The target was a TIGR02444 family protein. Its site was largely helical, with a short glycine-rich loop, a patch of nonpolar side chains and a cluster of arginines and lysines.

Target sequence: MTADFWTWAVKAYGGEGVAAACLSLQDDHGQNVPLLLWAVWLDGPVDEALALKAAELARLWSDEVIVPLRFLRRRLKTALTEGDAAHRLPLREKIKGLELEAERALMAQLVVLENSVKFETNQNVNARTMASLRRVSGAWGEVAPDLALERLTEALIKGQFLGYDGE

The starting design was a helical minibinder of 84 residues: SAELARLLANLDTKTPEERKAIEVRVLEVLEEEARALREEYQAKDRAGQGGEAGIDEYMLKVMRLIYDLDSILHELAELARADQ

A model of the two together, with the target as the first chain:
């Protein structure tokens, strides 16, 4: 059951700066947003073994399903043939729906992967979030720049999506 | 929106500097629209009109916005790559 993670992720995307930070990580730094969000949603650290399992799952699902759908969504933004908008745009809306369902399906599979250790109540939220992001970013491929990961972390803290303890 | 349509007109004739400024403005528009959607959802929630239907409606609107923004940013990135 992924309702808690999925619902959290959608609300987080609506937070100030979150979508922009996620899209920059995806498009500028080649990262996988469902994987990054899963890592920060967890209530415990992501050790190396867990990060590798999650990244392998995310890579396969993305390469085989999500990325092809995203390609179609992006391609259908502009005309294929003259005057095709009445056919093309409704089709594009359906592709968006499938892309969303595919991302939800990946998130549902990631939630099954569980950490064995929980965060302590007094741990610094920024530091633990950055550690989780670096871990899965590295397992995915090349670790994204700290500045890009910090933008996401700060936006999530500002919106109180990470159990902010600084009141 | 009319501003986004105007910003995105004739991207292939813009300089790299102009496209970067357009990218910045597109992201600002995203934040403005996302804030409006969030405020709409929060108002419904305070009025007791949220619930499952309210969060589903908000979810679809936010994701629709994000996918359209992603398509715009991808186009800008493709043009930047072609400049090299």
């Amino acid at each position: 059951m992924t309702a808690d993670f999925w619902t959290w992720a959608v609300k987080a995307y609506g937070g100030e700066g979150v979508a922009a930070a996620c899209l920059s990580l995806q498009d500028d730094h080649g990262q996988n947003v469902p994987l990054l969000l899963w890592a920060v949603w967890l209530d415990g650290p992501v050790d190396e073994a867990l990060a590798l399992k999650a990244a392998e799952l995310a890579r396969l699902w993305s390469d085989e399903v999500i990325v092809p759908l995203r390609f179609l969504r992006r391609r259908l933004k502009t005309a294929l043939t003259e005057g095709d908008a009445a056919h093309r745009l409704p089709l594009r809306e359906k592709i968006k729906g499938l892309e969303l369902e595919a991302e939800r399906a990946l998130m549902a599979q990631l939630v099954v992967l569980e950490n064995s250790v929980k965060f302590e109540t007094n741990q610094n939220v920024n530091a633990r979030t950055m550690a989780s992001l670096r871990r899965v970013s590295g397992a995915w491929g090349e670790v994204a720049p700290d500045l890009a990961l910090e933008r996401l972390t700060e936006a999530l803290i500002k919106g109180q999506f990470l159990g902010y303890d600084g009141e | 929106s009319a501003e986004l349509a105007r910003l995105l007109a004739n991207l292939d004739t813009k300089t790299p500097e102009e496209r970067k400024a357009i990218e910045v403005r597109v992201l600002e528009v995203l934040e403005e629209e996302a804030r409006a959607l969030r405020e709409e959802y929060q108002a419904k929630d305070r009025a007791g009109q949220g619930g499952e239907a309210g969060i589903d409606e908000y979810m679809l609107k936010v994701m629709r916005l994000i996918y359209d923004l992603d398509s715009i940013l991808h186009e800008l990135a493709e043009l930047a790559r072609a400049d090299q």

Each candidate was made by editing the incumbent, the best binder up to that point, and was judged against it. All structures and binding effects described here came from computation, and none was measured.

## Candidate 1: Tyr67Arg and Ser71Gln

Both edits fell on binder helix 3. Tyr67 had lain against target Arg73, Lys96, Glu99 and Leu100, while Ser71 had hydrogen-bonded to target Arg73 and Arg92 and touched Lys77. The calculation disfavored the pair, and no reliable binding mode emerged. An arginine may have been unwelcome among so many positive charges, but its effect could not be separated from the glutamine's.

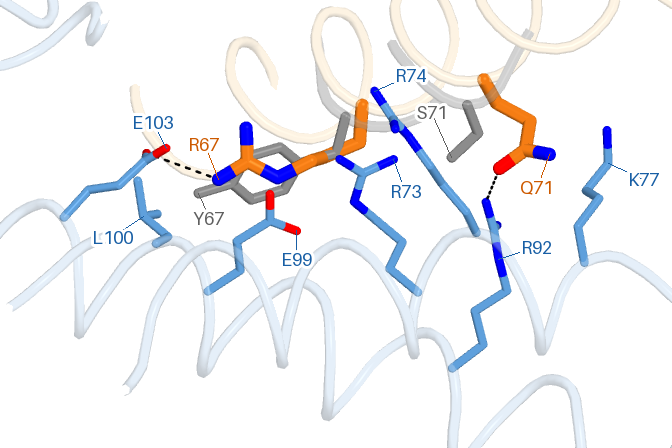
Tyr67Arg and Ser71Gln, with old side chains in gray, new ones in orange, and target residues including Arg73, Arg92 and Leu100 in blue. Dashes in these pictures mark polar contacts in a single prediction; only those that persist from model to model count as bonds in the text.

## Candidate 2: Glu75Tyr

Glu75, further along binder helix 3, had only grazed target Lys77. The predicted effect of a tyrosine there was negative. The binder could not be placed with confidence, and so faint an original contact explained little, although losing an acid near a lysine may have mattered.

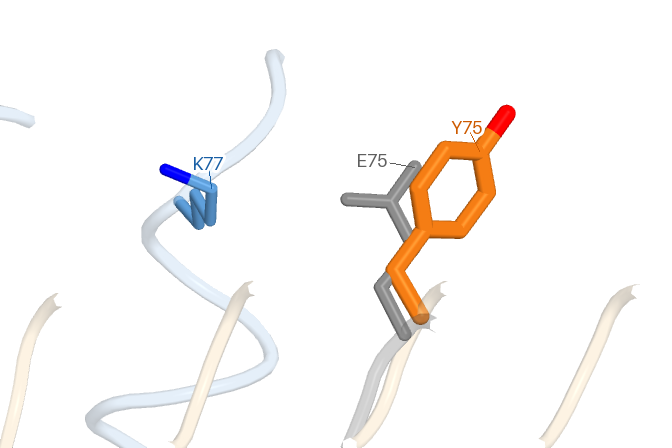
Glu75Tyr beside target Lys77.

## Candidate 3: Tyr67Gln and Leu69Asp

Glutamine replaced the binder ring that had rested on target Arg73, Lys96, Glu99 and Leu100, and aspartate replaced Leu69, which had no consistent partner on the target. This candidate was strongly disfavored. Its geometry was uncertain, but lost aromatic packing and a charge at a formerly nonpolar position were both plausible costs.

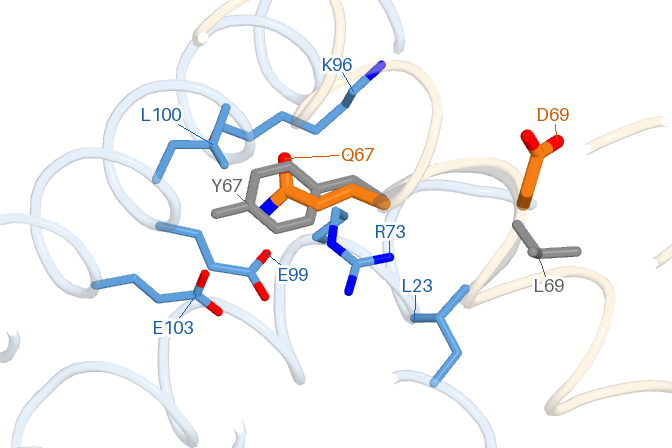
Tyr67Gln and Leu69Asp, with target residues including Leu23, Arg73 and Leu100.

## Candidate 4: Glu31Asn

On binder helix 2, Glu31 had hydrogen-bonded to the backbone of target Gly17, in the glycine-rich loop. Changing it to asparagine had a negative predicted effect and left the complex poorly defined. Being shorter and neutral, asparagine was probably less able to reach and hold that backbone.

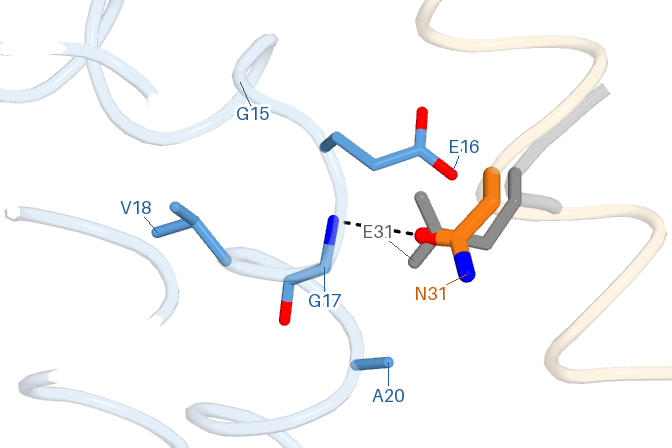
Glu31Asn near target Gly15, Glu16, Gly17, Val18 and Ala20.

## Candidate 5: Arg38Ala, Met63Ala and Asp68Gly

These edits cut back three binder side chains. Arg38 had hydrogen-bonded to the backbone of target Gly14, Met63 had packed against target Tyr13 and Leu100, and Asp68 had formed salt bridges with target Arg92 and Lys96. The calculation disfavored the set by a wide margin and gave no dependable pose. Stripping several parts of the interface at once was the likely cause, with no single edit identifiable as the culprit.

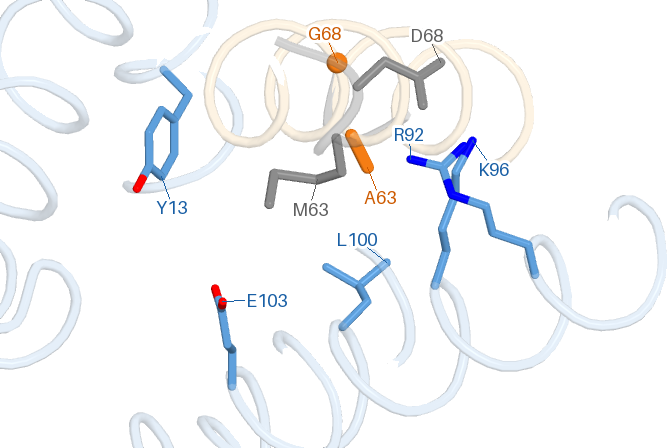
Met63Ala and Asp68Gly laid onto the incumbent's pose, near target Tyr13, Arg92, Lys96 and Leu100.

## Candidate 6: Met63Phe

Here binder Met63 alone changed, putting an aromatic ring where a flexible chain had met target Tyr13 and Leu100. The predicted effect was negative. No trustworthy pose was available to explain it. Phenylalanine is a reasonable chemical match for those partners, so the difficulty may have been fitting a rigid ring among the binder's existing side chains.

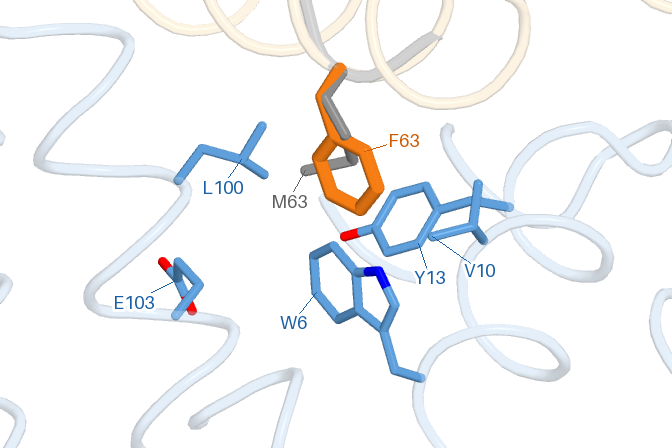
Met63Phe among target Trp6, Val10, Tyr13, Leu100 and Glu103.

## Candidate 7: Leu8Gly

Leu8, on binder helix 1, had made no lasting contact with the target. Its replacement by glycine was strongly favored by the calculation, and this candidate became the incumbent. The Gly8 backbone hydrogen-bonded to target Lys77, while binder Leu30 lost its contact with target Ala19. Glycine usually destabilizes a helix, but here it may have given the main chain the room or flexibility to meet the lysine.

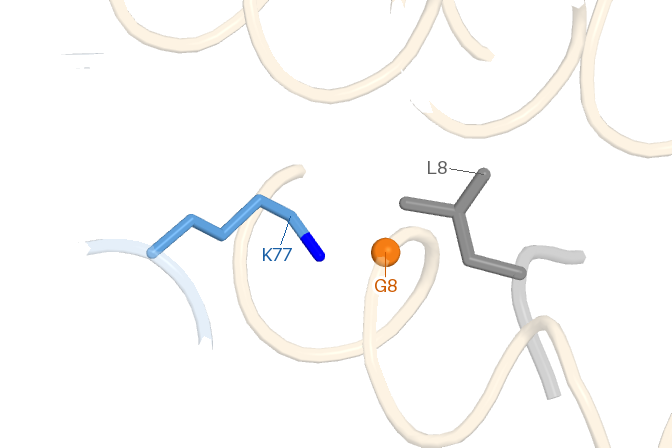
Leu8Gly with target Lys77.

## Candidate 8: Tyr58Pro, Arg64Ser and Ile72Gln

Along binder helix 3, Tyr58 had leaned on target Val10, Arg64 had paired with target Glu93 while sitting near the like charge of Lys96, and Ile72 had brushed target Lys77. The predicted effect of the three edits was large and negative, and the binding mode was unresolved. Proline was the natural suspect because it interrupts helical hydrogen bonding, though it was not tested alone.

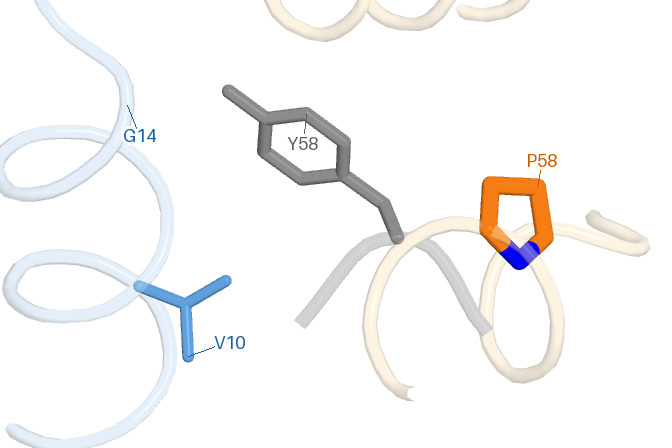
Tyr58Pro superimposed on the incumbent's pose, beside target Val10 and Gly14.

## Candidate 9: Tyr58Phe and Asp70Asn

One edit took the hydroxyl off binder Tyr58, next to target Val10. The other neutralized binder Asp70, which had made salt bridges with target Arg73 and Arg74, hydrogen-bonded to Gln26 and touched Leu23, all close to the target's acidic Asp27. The calculation strongly disfavored the combination. No firm pose resulted. Losing the charge that paired with both arginines seemed the likelier cost, though the hydroxyl may also have counted.

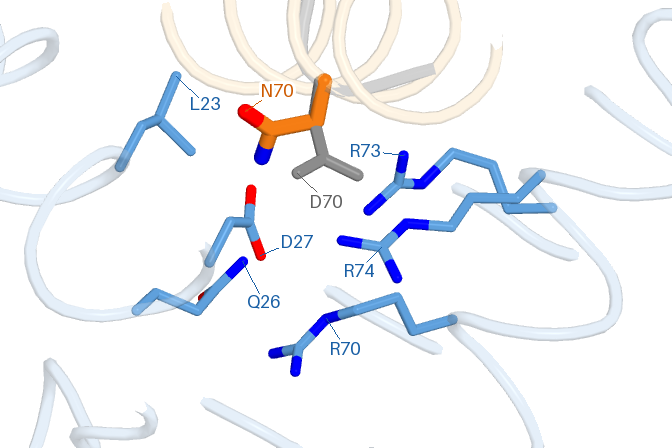
Asp70Asn laid onto the incumbent's pose, with target residues including Gln26, Asp27, Arg73 and Arg74.

## Candidate 10: Met59Ala

Met59 on binder helix 3 had packed against target Trp6 and Val10. Shortening it to alanine had a positive predicted effect, and the edit was carried forward. Ala59 kept the Val10 contact, and binder Ile55 gained one with target Thr7. A small, helix-friendly residue may have let this end of the helix settle more comfortably against the target.

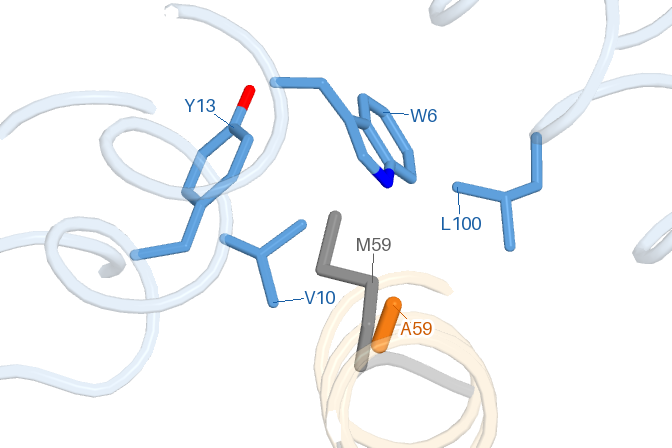
Met59Ala facing target Trp6, Val10, Tyr13 and Leu100.

## Candidate 11: Leu30Ala, Glu52Asp and Asp70Gly

In the binder, Leu30 had touched target Ala20, Glu52 had lacked a regular partner, and Asp70 had bridged target Arg73 and Arg74. Together the edits were heavily disfavored. Neither Ala30 nor Asp52 held a target contact, and Gly70 merely skimmed target Leu23 and Asp27.

Binder Ala59 picked up target Trp6, but binder Gly8 and Tyr67 lost their backbone hydrogen bonds to target Lys77 and Arg73, respectively, and binder Asp68 lost its salt bridge to target Arg92. This suggested that Asp70 supported a wider polar network, although the other edits could have contributed.

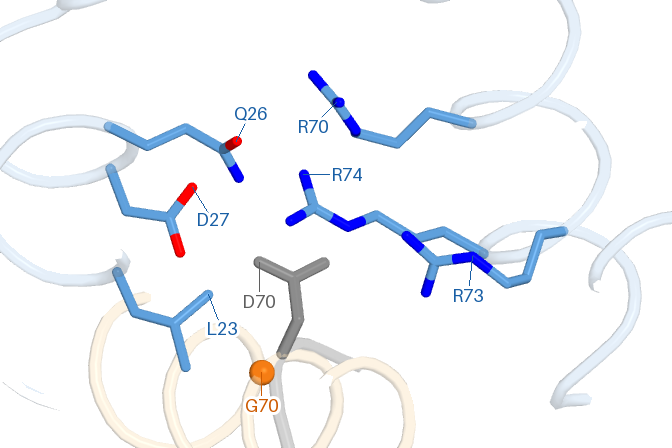
Asp70Gly with target residues including Leu23, Asp27, Arg73 and Arg74.

## Candidate 12: Glu31Leu

Leucine replaced the binder glutamate that had hydrogen-bonded to the backbone of target Gly17. The predicted effect was strongly negative, with no convincing placement of the binder. A leucine side chain cannot form that bond. Taken with the asparagine result, this suggested that the loop called for glutamate's combination of reach and polarity.

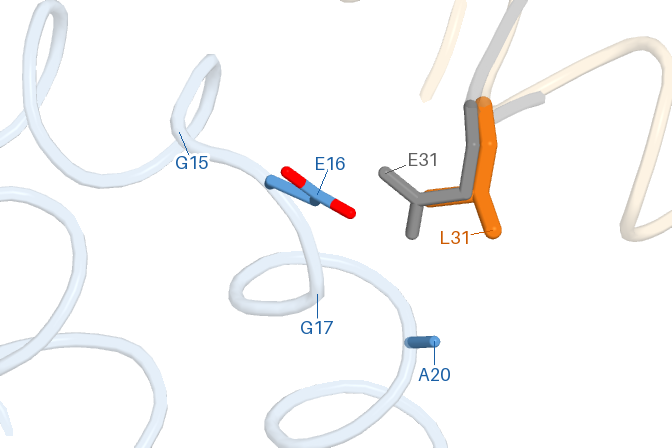
Glu31Leu overlaid on the incumbent's pose, near target Gly15, Glu16, Gly17 and Ala20.

## Candidate 13: Ile55Met, Ala59Val and Tyr67Asn

Binder Ile55 had covered target Thr7, Val10 and Lys11, with binder Ala59 also on Val10. Binder Tyr67, besides its broad packing, had hydrogen-bonded to the backbone of target Leu100. The calculation strongly disfavored these edits and left the pose uncertain. Every candidate lacking Tyr67 had fared poorly, which pointed to the ring's importance, but each had carried other edits too.

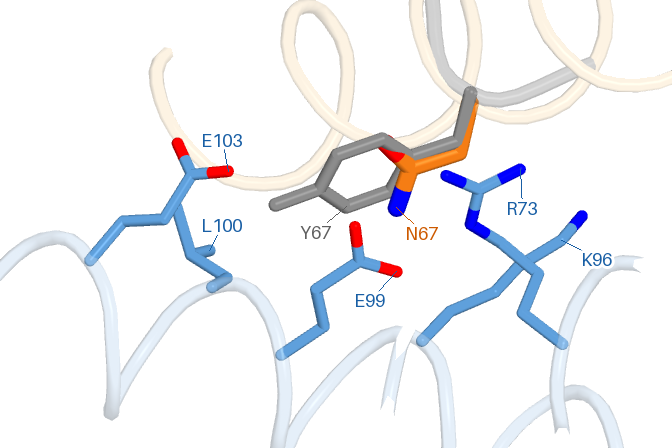
Tyr67Asn among target Arg73, Lys96, Glu99, Leu100 and Glu103.

## Candidate 14: Val62Lys and Glu75Ser

In the incumbent, Val62 had lightly touched target Tyr13 and Gly14, and Glu75 had formed a salt bridge with target Lys77. The two edits had a large negative predicted effect.

Lys62 lay against target Val10, Tyr13 and Gly14 and hydrogen-bonded to the Val10 backbone, whereas Ser75 scarcely reached Lys77. Binder Ile55, Ile66 and Leu69 lost their respective contacts with target Thr7, Ala19 and Leu23. The lysine's new contacts probably could not repay some mixture of a partly buried charge, disturbed packing and the missing salt bridge.

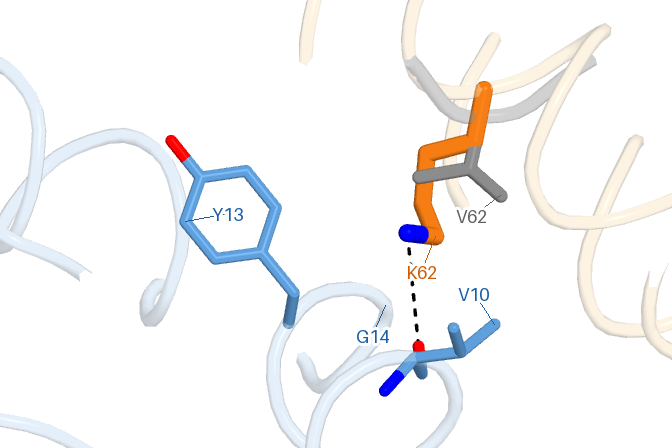
Val62Lys against target Val10, Tyr13 and Gly14.

## Candidate 15: Tyr41Gln

Tyr41 on binder helix 2 had rested against target Lys11. The calculation was essentially indifferent to glutamine there, and the incumbent stayed. Gln41 made no persistent target contact, so the ring's packing on that flexible lysine was probably worth little.

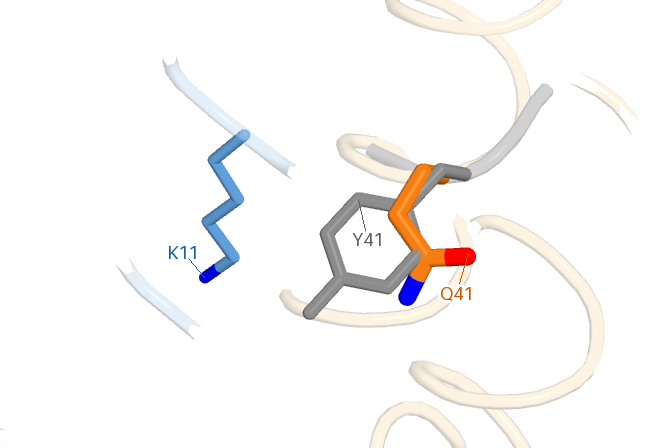
Tyr41Gln next to target Lys11.

## Candidate 16: Asp45Glu and Arg64Ser

Asp45 on binder helix 2 had not engaged the target steadily, while Arg64 on helix 3 had formed a salt bridge with target Glu93. The pair was favored by the calculation, and both edits were kept.

Glu45 made a salt bridge with target Lys11, Ser64 hydrogen-bonded to target Lys96, and binder Leu60 came against target Leu100. An extra methylene plausibly brought the acid within range, and serine removed a positive charge near the target's basic cluster. Either or both could have accounted for the gain.

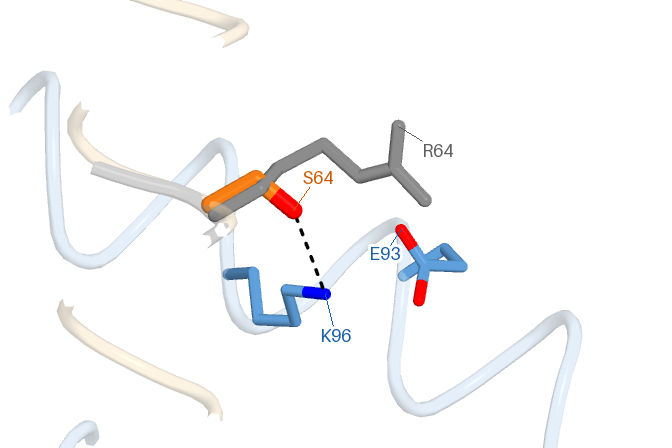
Arg64Ser with target Glu93 and Lys96.

## Candidate 17: Met63Gly

This edit removed the binder side chain that had met target Tyr13 and Leu100. The predicted effect was roughly neutral, so the incumbent kept its methionine. Gly63 had no stable target contact. Binder Leu30 gained packing with target Ala20, while binder Glu31 and Arg38 lost theirs with target Glu16 and Gly14. Apparently methionine contributed little here, or small shifts elsewhere compensated for its loss.

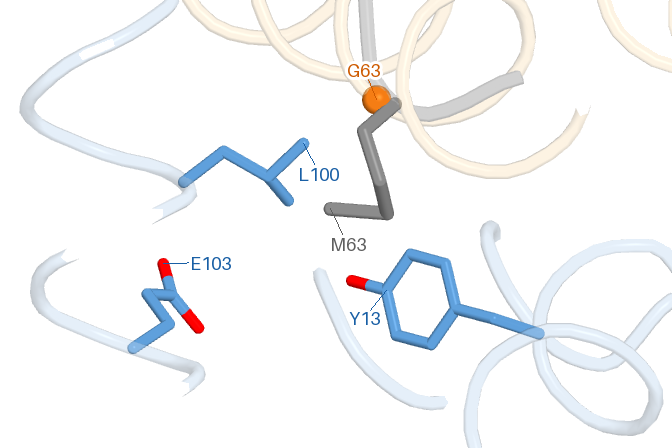
Met63Gly near target Tyr13, Leu100 and Glu103.

## Candidate 18: Val62Leu, Met63Phe and Leu69Val

Three nonpolar residues changed on binder helix 3. Val62 had just reached target Val10 and Gly14, Met63 had sat against target Tyr13 and Leu100, and Leu69 had packed against target Leu23. The predicted effect was positive, and all three edits were adopted.

Leu62 packed against target Tyr13 and Gly14, Phe63 kept methionine's partners, and Val69 only grazed Leu23. Binder Leu30 gained target Ala19 and Ala20, and binder Ala59 gained target Trp6. Meanwhile binder Glu31, Arg38 and Leu60 lost packing with target Glu16, Gly14 and Leu100, respectively. Met63Phe had been disfavored alone in the starting design, so either its changed surroundings accommodated the ring or the other edits outweighed its cost.

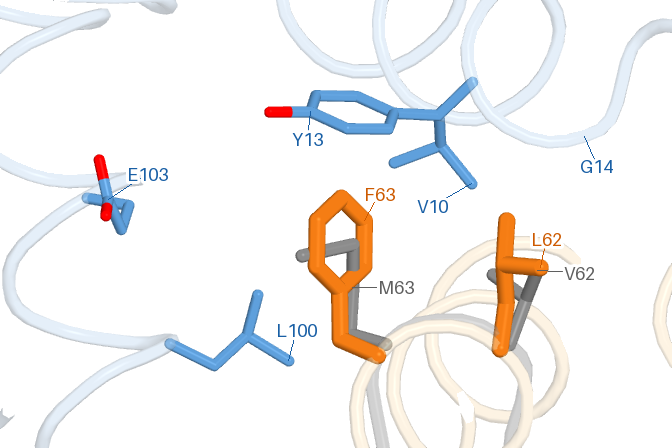
Met63Phe and Val62Leu with target Val10, Tyr13, Gly14, Leu100 and Glu103.

## What the predictions favored

Candidate 18 was the best design overall, carrying Leu8Gly, Asp45Glu, Met59Ala, Val62Leu, Met63Phe, Arg64Ser and Leu69Val. The calculation strongly favored it over the start and modelled its interface with confidence.

Final sequence: SAELARLGANLDTKTPEERKAIEVRVLEVLEEEARALREEYQAKERAGQGGEAGIDEYALKLFSLIYDVDSILHELAELARADQ

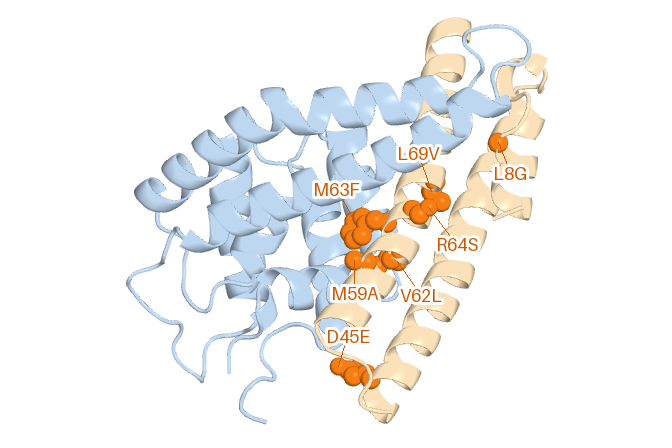
The whole final complex, with the target in pale blue, the binder in pale orange and side chains that differ from the start as orange spheres.

Binder helix 3 carried most of the predicted interface. Toward the target's nonpolar patch of Trp6, Val10, Tyr13 and Leu23, the favored design presented Ile55, Tyr58, a small Ala59, Leu62 and Ile66. Binder position 63 was less clear-cut, tolerating glycine and appearing as phenylalanine in a favored candidate only alongside other edits. Tyr67 supplied both ring packing and a hydrogen bond at target Leu100.

Opposite the target's Arg73, Arg74, Lys77, Arg92 and Lys96, the predictions favored a binder with acids at 68, 70 and 75, serines at 64 and 71, and glycine at 8. On binder helix 2, they favored Glu31 for the target's loop backbone, accompanied by Arg38, with Glu45 reaching target Lys11.

Single edits argued against asparagine or leucine at binder position 31 and tyrosine at 75. With less certainty, because those edits came in groups, the predictions favored keeping the Tyr67 ring and the charges of Asp68 and Asp70, and avoiding proline within helix 3 or charged side chains at its nonpolar positions 62 and 69.